# Redesigning a minibinder against an AsnC-family regulator

The starting design was a 69-residue minibinder against an AsnC-family transcriptional regulator from Alteromonadales, possibly a single domain of that protein.

Target sequence: MAKKHIKLDRMNRRILSELQSNARISNHDLSEIIGLSPSACLQRVKALEDAGFIIGYTMVTNVDKLCINVKAYAHFTLKSNTYEHCAVFEKGIRKYIEVVDCMKVNGSINYIAFMMCSTIEDFNRVCNDMMQGALGIEKITSHFVLDTAKWFGGYPLETLEWKAQEE

Starting binder: SSERLMKYRLKSKRPDGEDYLMKVLEVGGVAYIEFKNEKGTKLNYEAFSEDFDEFLEMARKAYDVERIG

Co-folded model of the target and the binder:
């Protein structure tokens, strides 16, 4: 079947939680934890991927041990926050690899981005390029990260309310 | 009042790097920091005043920093 009807039943929810905790878990070990045959577990994982519930896999590096870096949260205020101006900004900001993530927020600023560069000079160069581009930015105010108190470790699937399934 | 204004010239250590005028306004335990390049483009930073020496040390890694006001 080209488009599978996938239910987020108890086993699929457990599969998602286990994979988020250990993406390198073998299918054999995962199947034992879930209580499925290896083939049934593999088919469920593939179906979750095909349905877009699993959008990808990544590893998290200890960048501080690997690279000279500066980290900052950059607060962007746009000249206008209409839908069109936000769309222009969002399209433009995606071109900067130095922007690790970027969130639209409600409040006195429009976007908060986590940025990483080798030096403050590189950070300034990137931000000046943004200011001179056609992104509609009024102001950038940055907060230099002094330390990472908690690294990203996945979403709290165990405490969130799961969406109801419809047919 | 408890306001303090400081000015620094930041000269890039790179031959083709960009220089900045850095203005620092300290108010209520917060340093409001403005970098202005020669084209007049402004970038802003904020830090607690107690962390400003650390900010300067980070800047000294990339710039020759001279207080001018």
């Amino acid at each position: 079947m080209a488009k599978k009807h996938i239910k987020l039943d108890r086993m699929n929810r457990r599969i998602l939680s286990e994979l988020q905790s250990n993406a390198r878990i073998s299918n054999h070990d995962l199947s034992e934890i879930i209580g499925l045959s290896p083939s049934a577990c593999l088919q469920r994982v593939k179906a979750l991927e095909d349905a877009g519930f699993i959008i990808g896999y990544t590893m998290v590096t200890n960048v501080d041990k690997l690279c000279i870096n500066v980290k900052a949260y950059a607060h962007f205020t746009l000249k206008s926050n209409t839908y069109e101006h936000c769309a222009v900004f969002e399209k433009g900001i995606r071109k900067y690899i130095e922007v690790v993530d970027c969130m639209k927020v409600n409040g006195s600023i429009n976007y908060i981005a986590f940025m990483m560069c080798s030096t403050i000079e590189d950070f300034n160069r990137v931000c000046n390029d943004m200011m001179q581009g056609a992104l509609g930015i009024e102001k950038i105010t940055s907060h230099f990260v002094l330390d990472t108190a908690k690294w990203f470790g996945g979403y709290p699937l165990e405490t969130l309310e799961w969406k109801a399934q419809e047919e | 009042s408890s306001e303090r204004l400081m000015k620094y010239r930041l000269k890039s250590k790179r031959p083709d790097g960009e220089d900045y005028l850095m203005k620092v306004l300290e108010v209520g335990g917060v340093a409001y920091i403005e970098f202005k390049n020669e084209k007049g483009t402004k970038l802003n930073y904020e830090a607690f005043s107690e962390d400003f020496d650390e900010f300067l040390e980070m800047a000294r890694k990339a710039y020759d920093v001279e207080r001018i006001g």

Below, residues numbered 70 and above belong to the target, and lower numbers to the binder. The binder's strand 4 paired with a target strand through backbone hydrogen bonds from N44 and E46 to I140 and S142. Beside it, the target helix spanning I120 to Q132 lay against Y20, L43, Y45 and Y63, while M58 in the binder's helix rested on V70, I120 and F144.

All structures and effects on binding were computed, not measured, and each outcome reflects how a structure prediction model judged the interface. Each round modified the working design, meaning the best one so far.

## Round 1

The replacements were N37H, T41G, N44K and M58I. N37 had grazed target N128, T41 had touched M131, N44 had paired with the target strand, and M58 had covered V70, I120 and F144.

Predicted affinity was far lower, and no reliable pose emerged. Glycine removes a side chain and favors strands poorly, so T41G may have contributed.

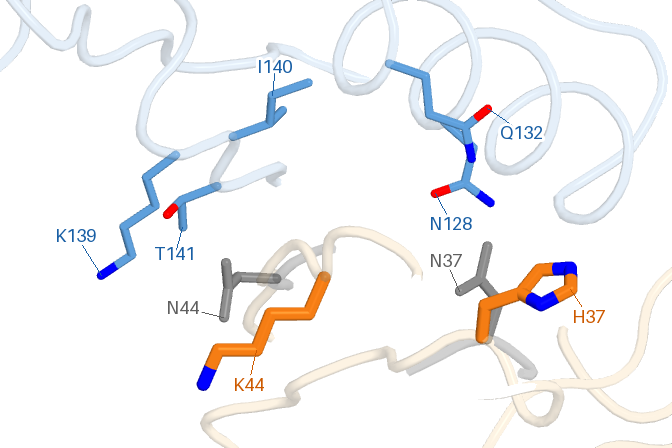
N44K and N37H overlaid on the earlier pose near target N128 and K139–T141, with old side chains gray, new ones orange and target residues blue. Here and below, any dashes link polar atoms that lie close in one sampled model; only those that persist from model to model count as bonds in the text.

## Round 2

R14M, L43S, N44Q and Y63E came together. R14 had formed salt bridges with target E121 and D122, L43 had rested on N124, C127 and N128, N44 had lain against K139 and T141, and Y63 had hydrogen-bonded to N124.

The result was a large predicted loss, with no dependable placement. Removing a positive charge and adding a negative one near E121 was plausibly unfavorable, as was shrinking the leucine.

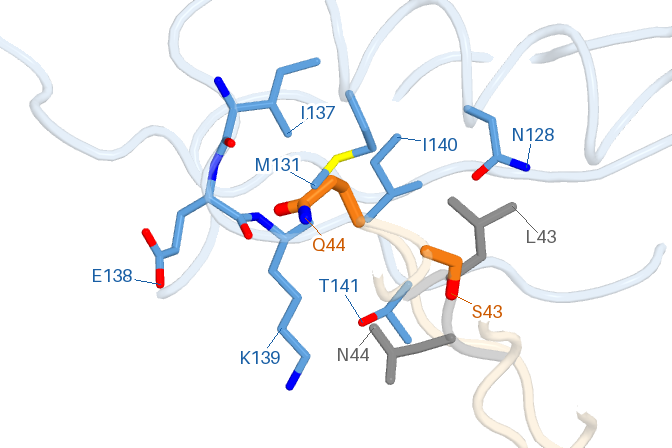
N44Q and L43S overlaid on the earlier pose near target N128, M131 and K139–T141.

## Round 3

R14Y and N44Q altered the arginine paired with target E121 and D122 and the asparagine bonded to I140.

The variant was predicted to bind more weakly. Y14 still touched E121 but could form no salt bridge. Q44 preserved the strand pairing but lacked asparagine's additional hydrogen bond to the I140 backbone. Either change could have mattered.

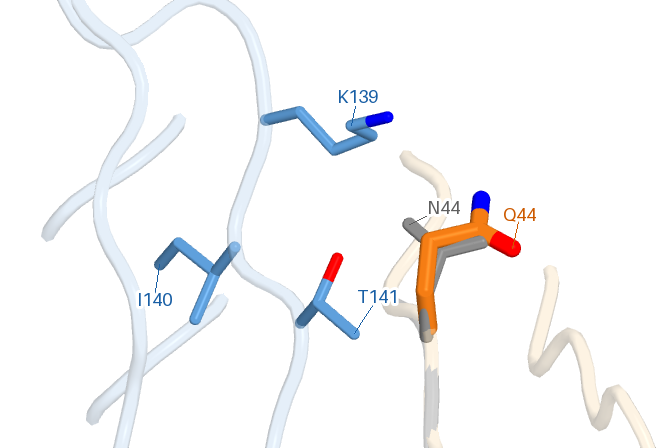
N44Q beside target K139, I140 and T141.

## Round 4

This round combined R14T, E18N, N44S and A59R. Alongside the R14 salt bridges and N44 strand contacts, it involved E18, hydrogen-bonded to target N128, and A59, at the edge of I120.

Predicted affinity fell sharply, and the binder's position became uncertain. Three contacting side chains had been shortened at once, which may have left too little support.

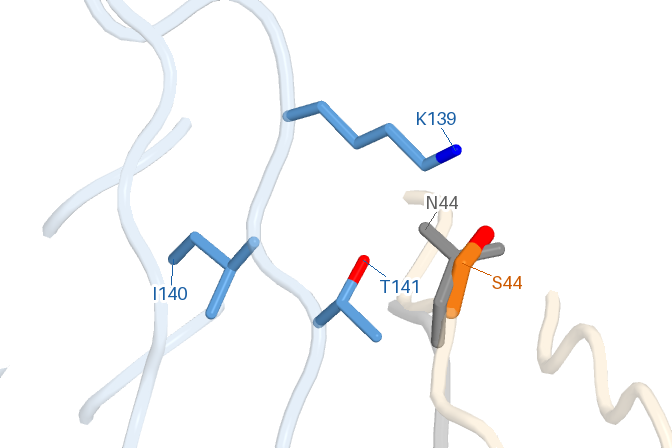
N44S overlaid on the earlier pose beside target K139, I140 and T141.

## Round 5

E18R and Y20N replaced two loop and strand partners of target N128. In the binder's helix, M58I and A59L changed residues bordering I120.

This design was predicted to bind far more weakly. Both hydrogen bonds to N128 disappeared, I58 reached only I120, and R14 lost E121. New contacts from L59 to I120 and L43 to I140 apparently could not compensate.

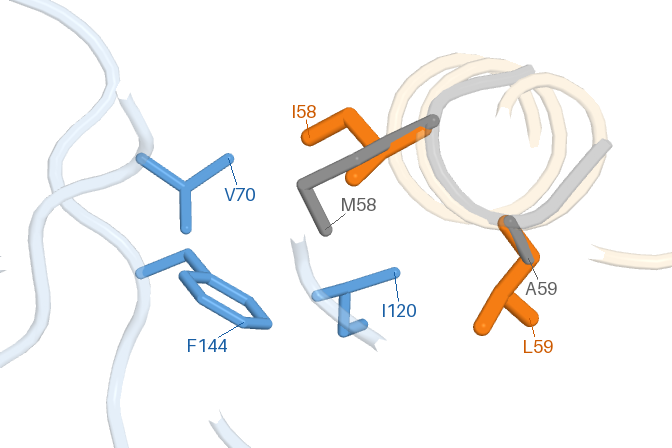
M58I and A59L near target V70, I120 and F144.

## Round 6

T41I changed the strand 4 threonine resting on target M131, and A62S changed a helix alanine that skimmed I120 and E121.

The pair gave a predicted gain and became the working design. I41 touched both M131 and Q132, S62 settled against E121, and binder K39 gained a hydrogen bond to Q132, although R14 lost its salt bridge to E121. Isoleucine suits a strand and offers methionine more nonpolar surface than threonine does, a plausible benefit, though neither replacement was tested alone.

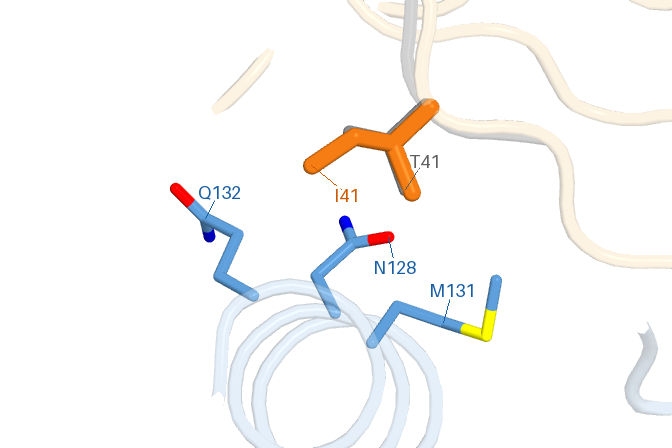
T41I beside target N128, M131 and Q132.

## Round 7

Next came E46K, F55M, A59N and Y63Q. E46 had lain against target T141 and H143, F55 against I120 and F144, and A59 near I120. Y63 had hydrogen-bonded to N124.

Predicted affinity was lower. K46 kept the backbone pairing but lost T141, M55 lost I120, and Q63 no longer bonded to N124. R14 regained E121, but giving up two aromatic rings may have cost more.

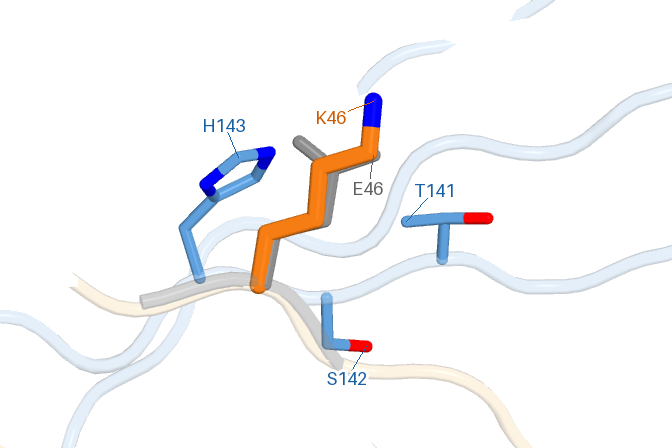
E46K beside target T141, S142 and H143.

## Round 8

S12R, E18D, Y20R and Y45H all altered hydrogen bonds to the target helix: S12 to E121, E18 and Y20 to N128, and Y45 to N124.

A large predicted loss followed, without a trustworthy pose. The replacements remained polar, suggesting that length and shape mattered as well as the ability to hydrogen-bond.

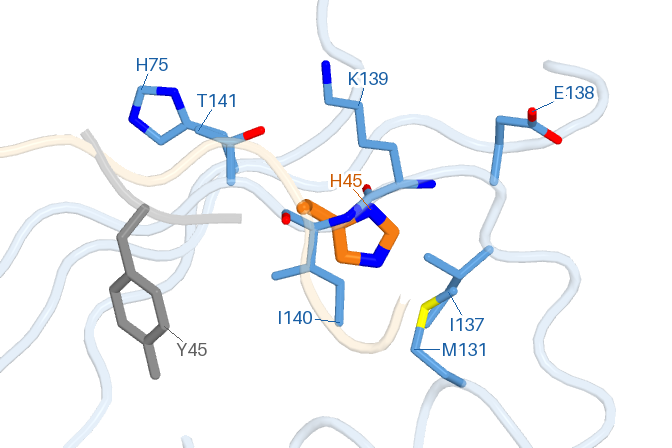
Y45H overlaid on the earlier pose near target M131 and K139–T141.

## Round 9

The replacements were E18I, E46H, F55W and Y63F. E18 and Y63 had bonded to target N128 and N124, E46 had touched T141 and H143, and F55 had spanned I120 and F144.

The variant was predicted to bind much more weakly. H46 kept glutamate's contacts, but W55 lost I120. Neither I18 nor F63 had a polar group to maintain the old hydrogen bonds, a likely part of the cost.

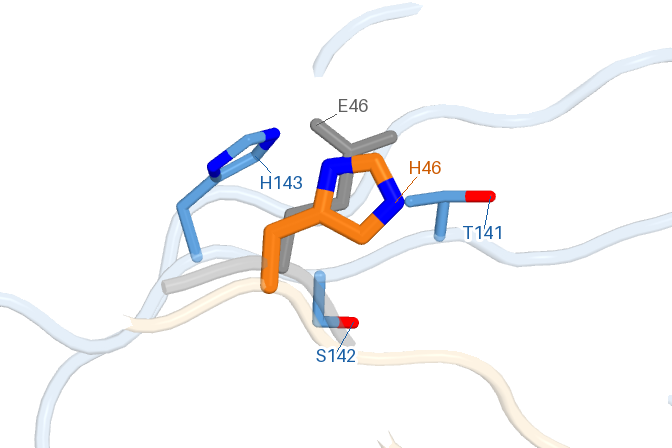
E46H beside target T141, S142 and H143.

## Round 10

N44F and Y45F changed strand 4, where N44 had bonded to target I140 and Y45 to N124. M58L and A59L changed the helix face next to I120.

Predicted affinity was about the same, and the working design was retained. Both side-chain hydrogen bonds went, as did the contact with V70. However, the backbone pairing held, F45 still covered F123, S142 and F144, and L59 met I120. Added nonpolar contact may have offset the losses.

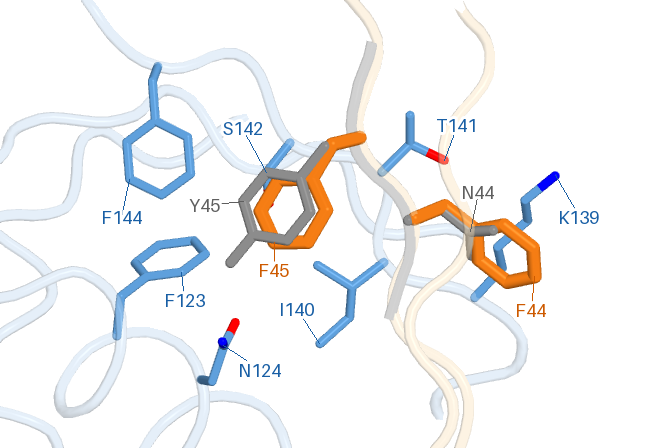
N44F and Y45F near target F123, N124, K139–S142 and F144.

## Round 11

I41M and N44H replaced the residues lying on target M131 and Q132 and on K139 and T141, respectively.

Binding was predicted to be essentially unchanged, so neither was adopted. Both new side chains touched the same neighbors, while binder F35 gained I120 and K39 lost Q132. The two positions seemed to tolerate some variation.

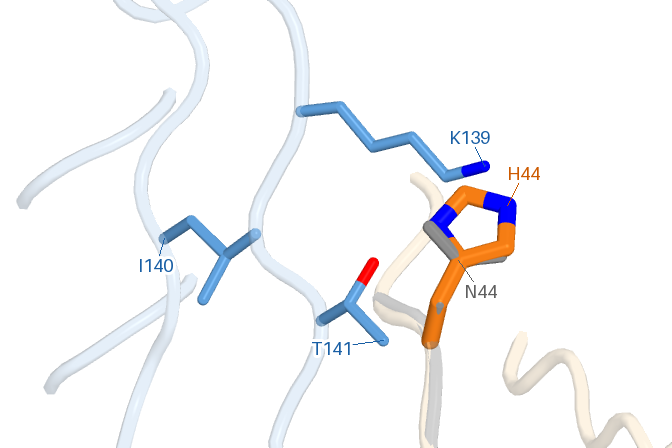
N44H beside target K139, I140 and T141.

## Round 12

E46M, D51S, A59N and Y63R were introduced together. E46 had paired with target S142, D51 and A59 had brushed L146 and I120, and Y63 had contacted E121 and N124.

Predicted affinity was much lower, with no convincing arrangement of the complex. Positions 46 and 63 had held the more substantial contacts, making them the likelier causes.

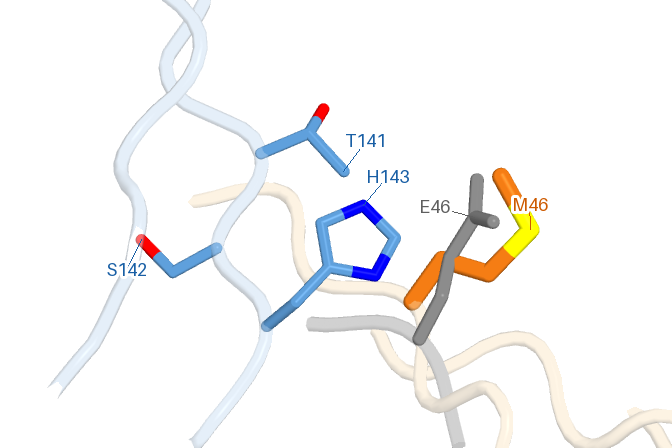
E46M overlaid on the earlier pose beside target T141, S142 and H143.

## Round 13

This round made R14K, L43I, Y45M and S62H. R14 now only grazed target E121 and D122, and S62 touched E121. L43 had lain on N124, C127 and N128, and Y45 on F123, S142 and F144.

The model predicted a large loss and could not place the binder reliably. Altered branching at 43 and a missing ring at 45 may have spoiled the central fit.

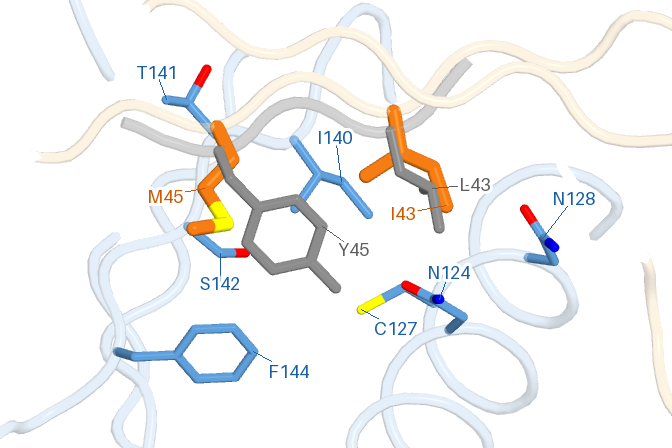
Y45M and L43I overlaid on the earlier pose near target N124, C127, S142 and F144.

## Round 14

E18I replaced the loop glutamate bonded to target N128, and F55R replaced the helix phenylalanine against I120 and F144.

Binding was predicted to be far weaker, and no pose was credible. The pair probably mismatched both sites, putting a hydrocarbon at a polar contact and a charge against a nonpolar patch.

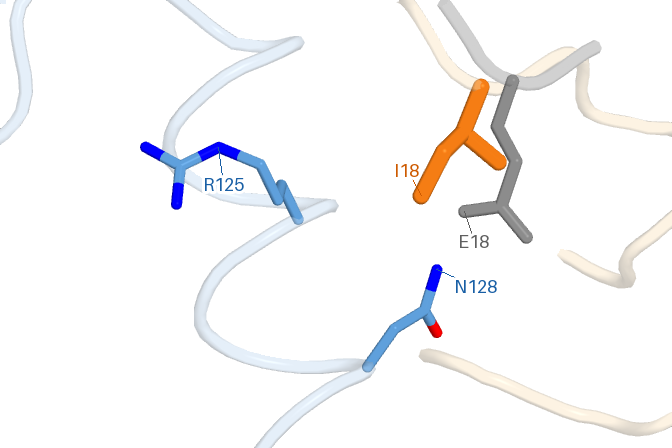
E18I overlaid on the earlier pose near target R125 and N128.

## Round 15

The replacements were F35I, K36E, N44Y and D51H. In strand 3, F35 had touched target N124 and K36 had no lasting contact. N44 had lain on K139 and T141, and D51 had barely reached L146.

The variant was predicted to bind more tightly, and all four were carried forward. Y44 kept the backbone pairing and both neighbors, and H51 rested against L146. I35 only grazed N124, E36 made no steady contact, and L43 lost N128. The rings at 44 and 51 may have covered the target better, but their contributions were not separated.

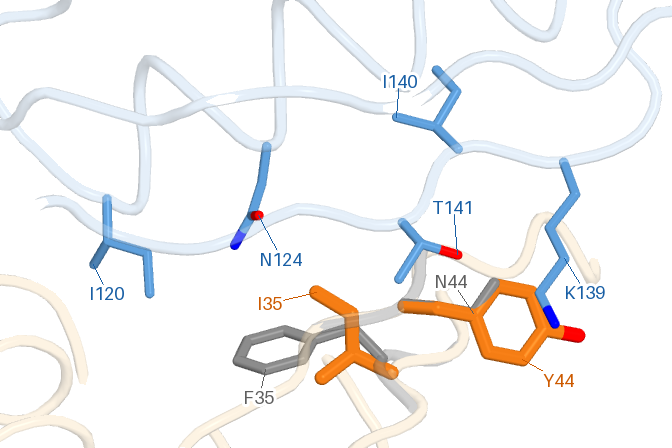
N44Y and F35I near target I120, N124 and K139–T141.

## Round 16

G17P changed a loop glycine at the fringe of target E121. Y20F changed the tyrosine that touched N124 and bonded to N128.

Predicted affinity dropped steeply, leaving no reliable pose. Phenylalanine lacks the hydroxyl for that bond, and proline could have distorted the loop carrying E18. Either might explain the result.

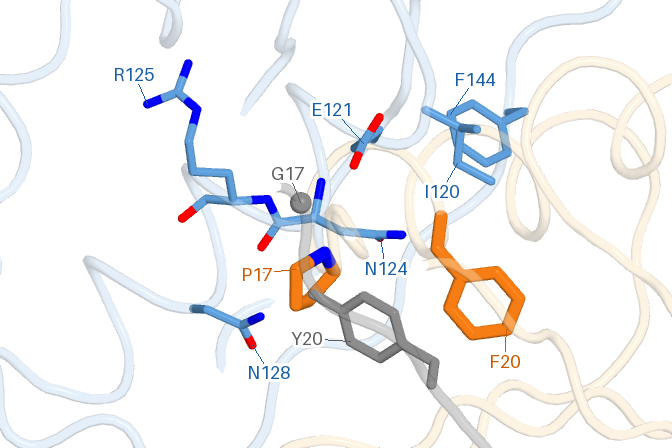
Y20F and G17P overlaid on the earlier pose near target E121, N124 and N128.

## Round 17

S12A removed the hydroxyl bonded to target E121, and L43F enlarged the residue on N124 and C127.

The outcome was a predicted loss. F43 reached N128 and binder N37 gained a hydrogen bond there, but the bonds from position 12 to E121, Y20 to N128 and K39 to Q132 disappeared. The larger ring may have displaced its polar neighbors.

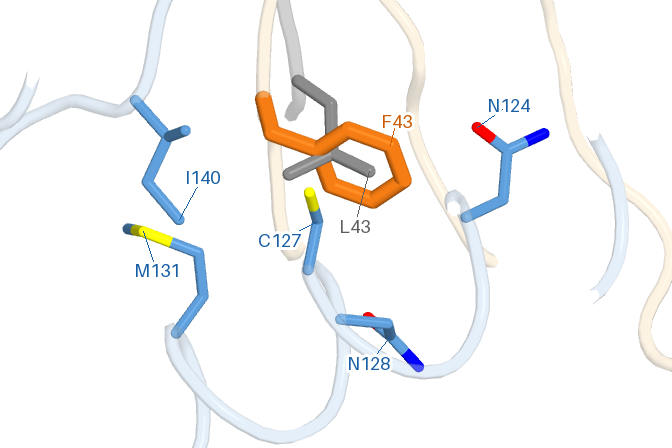
L43F near target N124, C127, N128, M131 and I140.

## Round 18

E18M, Y45F, E54D and Y63K were combined. E18 had bonded to target N128, both tyrosines had bonded to N124, and E54 had skimmed L146.

The variant was predicted to bind far more weakly, and its placement was uncertain. Y45F had been tolerated in round 10, which pointed toward the other replacements or the loss of both bonds to N124 together.

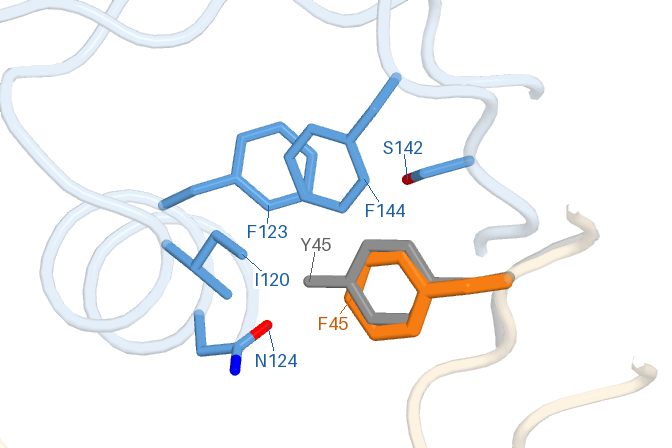
Y45F overlaid on the earlier pose near target F123, N124, S142 and F144.

## The resulting design

The best design came from round 15 and carried F35I, K36E, T41I, N44Y, D51H and A62S. Its interface was modelled with confidence, and its predicted affinity was far higher than that of the start.

Final binder: SSERLMKYRLKSKRPDGEDYLMKVLEVGGVAYIEIENEKGIKLYYEAFSEHFDEFLEMARKSYDVERIG

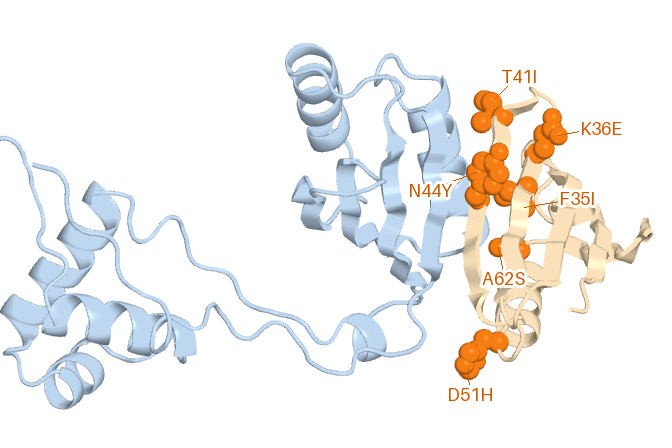
The final complex, with the target pale blue, the binder pale orange and side chains that differ from the start as orange spheres.

## What the target wants

The predictions favored a binder strand paired with target I140 and S142 through positions 44 and 46. Rings were accommodated at 44, with tyrosine in the best design, while 46 stayed glutamate. They also favored fitted nonpolar surfaces: isoleucine or methionine at 41 against M131, leucine at 43 against C127, an aromatic ring at 45 against F123 and F144, and F55 and M58 over I120 and F144.

Along the target helix, the predictions favored precisely placed polar groups: E18 and Y20 for N128, Y63 for N124, S12 for E121, and R14 near D122. Histidine at 51 and serine at 62 accompanied predicted gains at the margins.

The changes to avoid were removing those polar groups, reshaping L43, and replacing F55, especially with a charged residue. Every variant altering position 18, 20 or 63 was predicted to bind more weakly. Because replacements always came in groups, these preferences remain inferences about individual positions.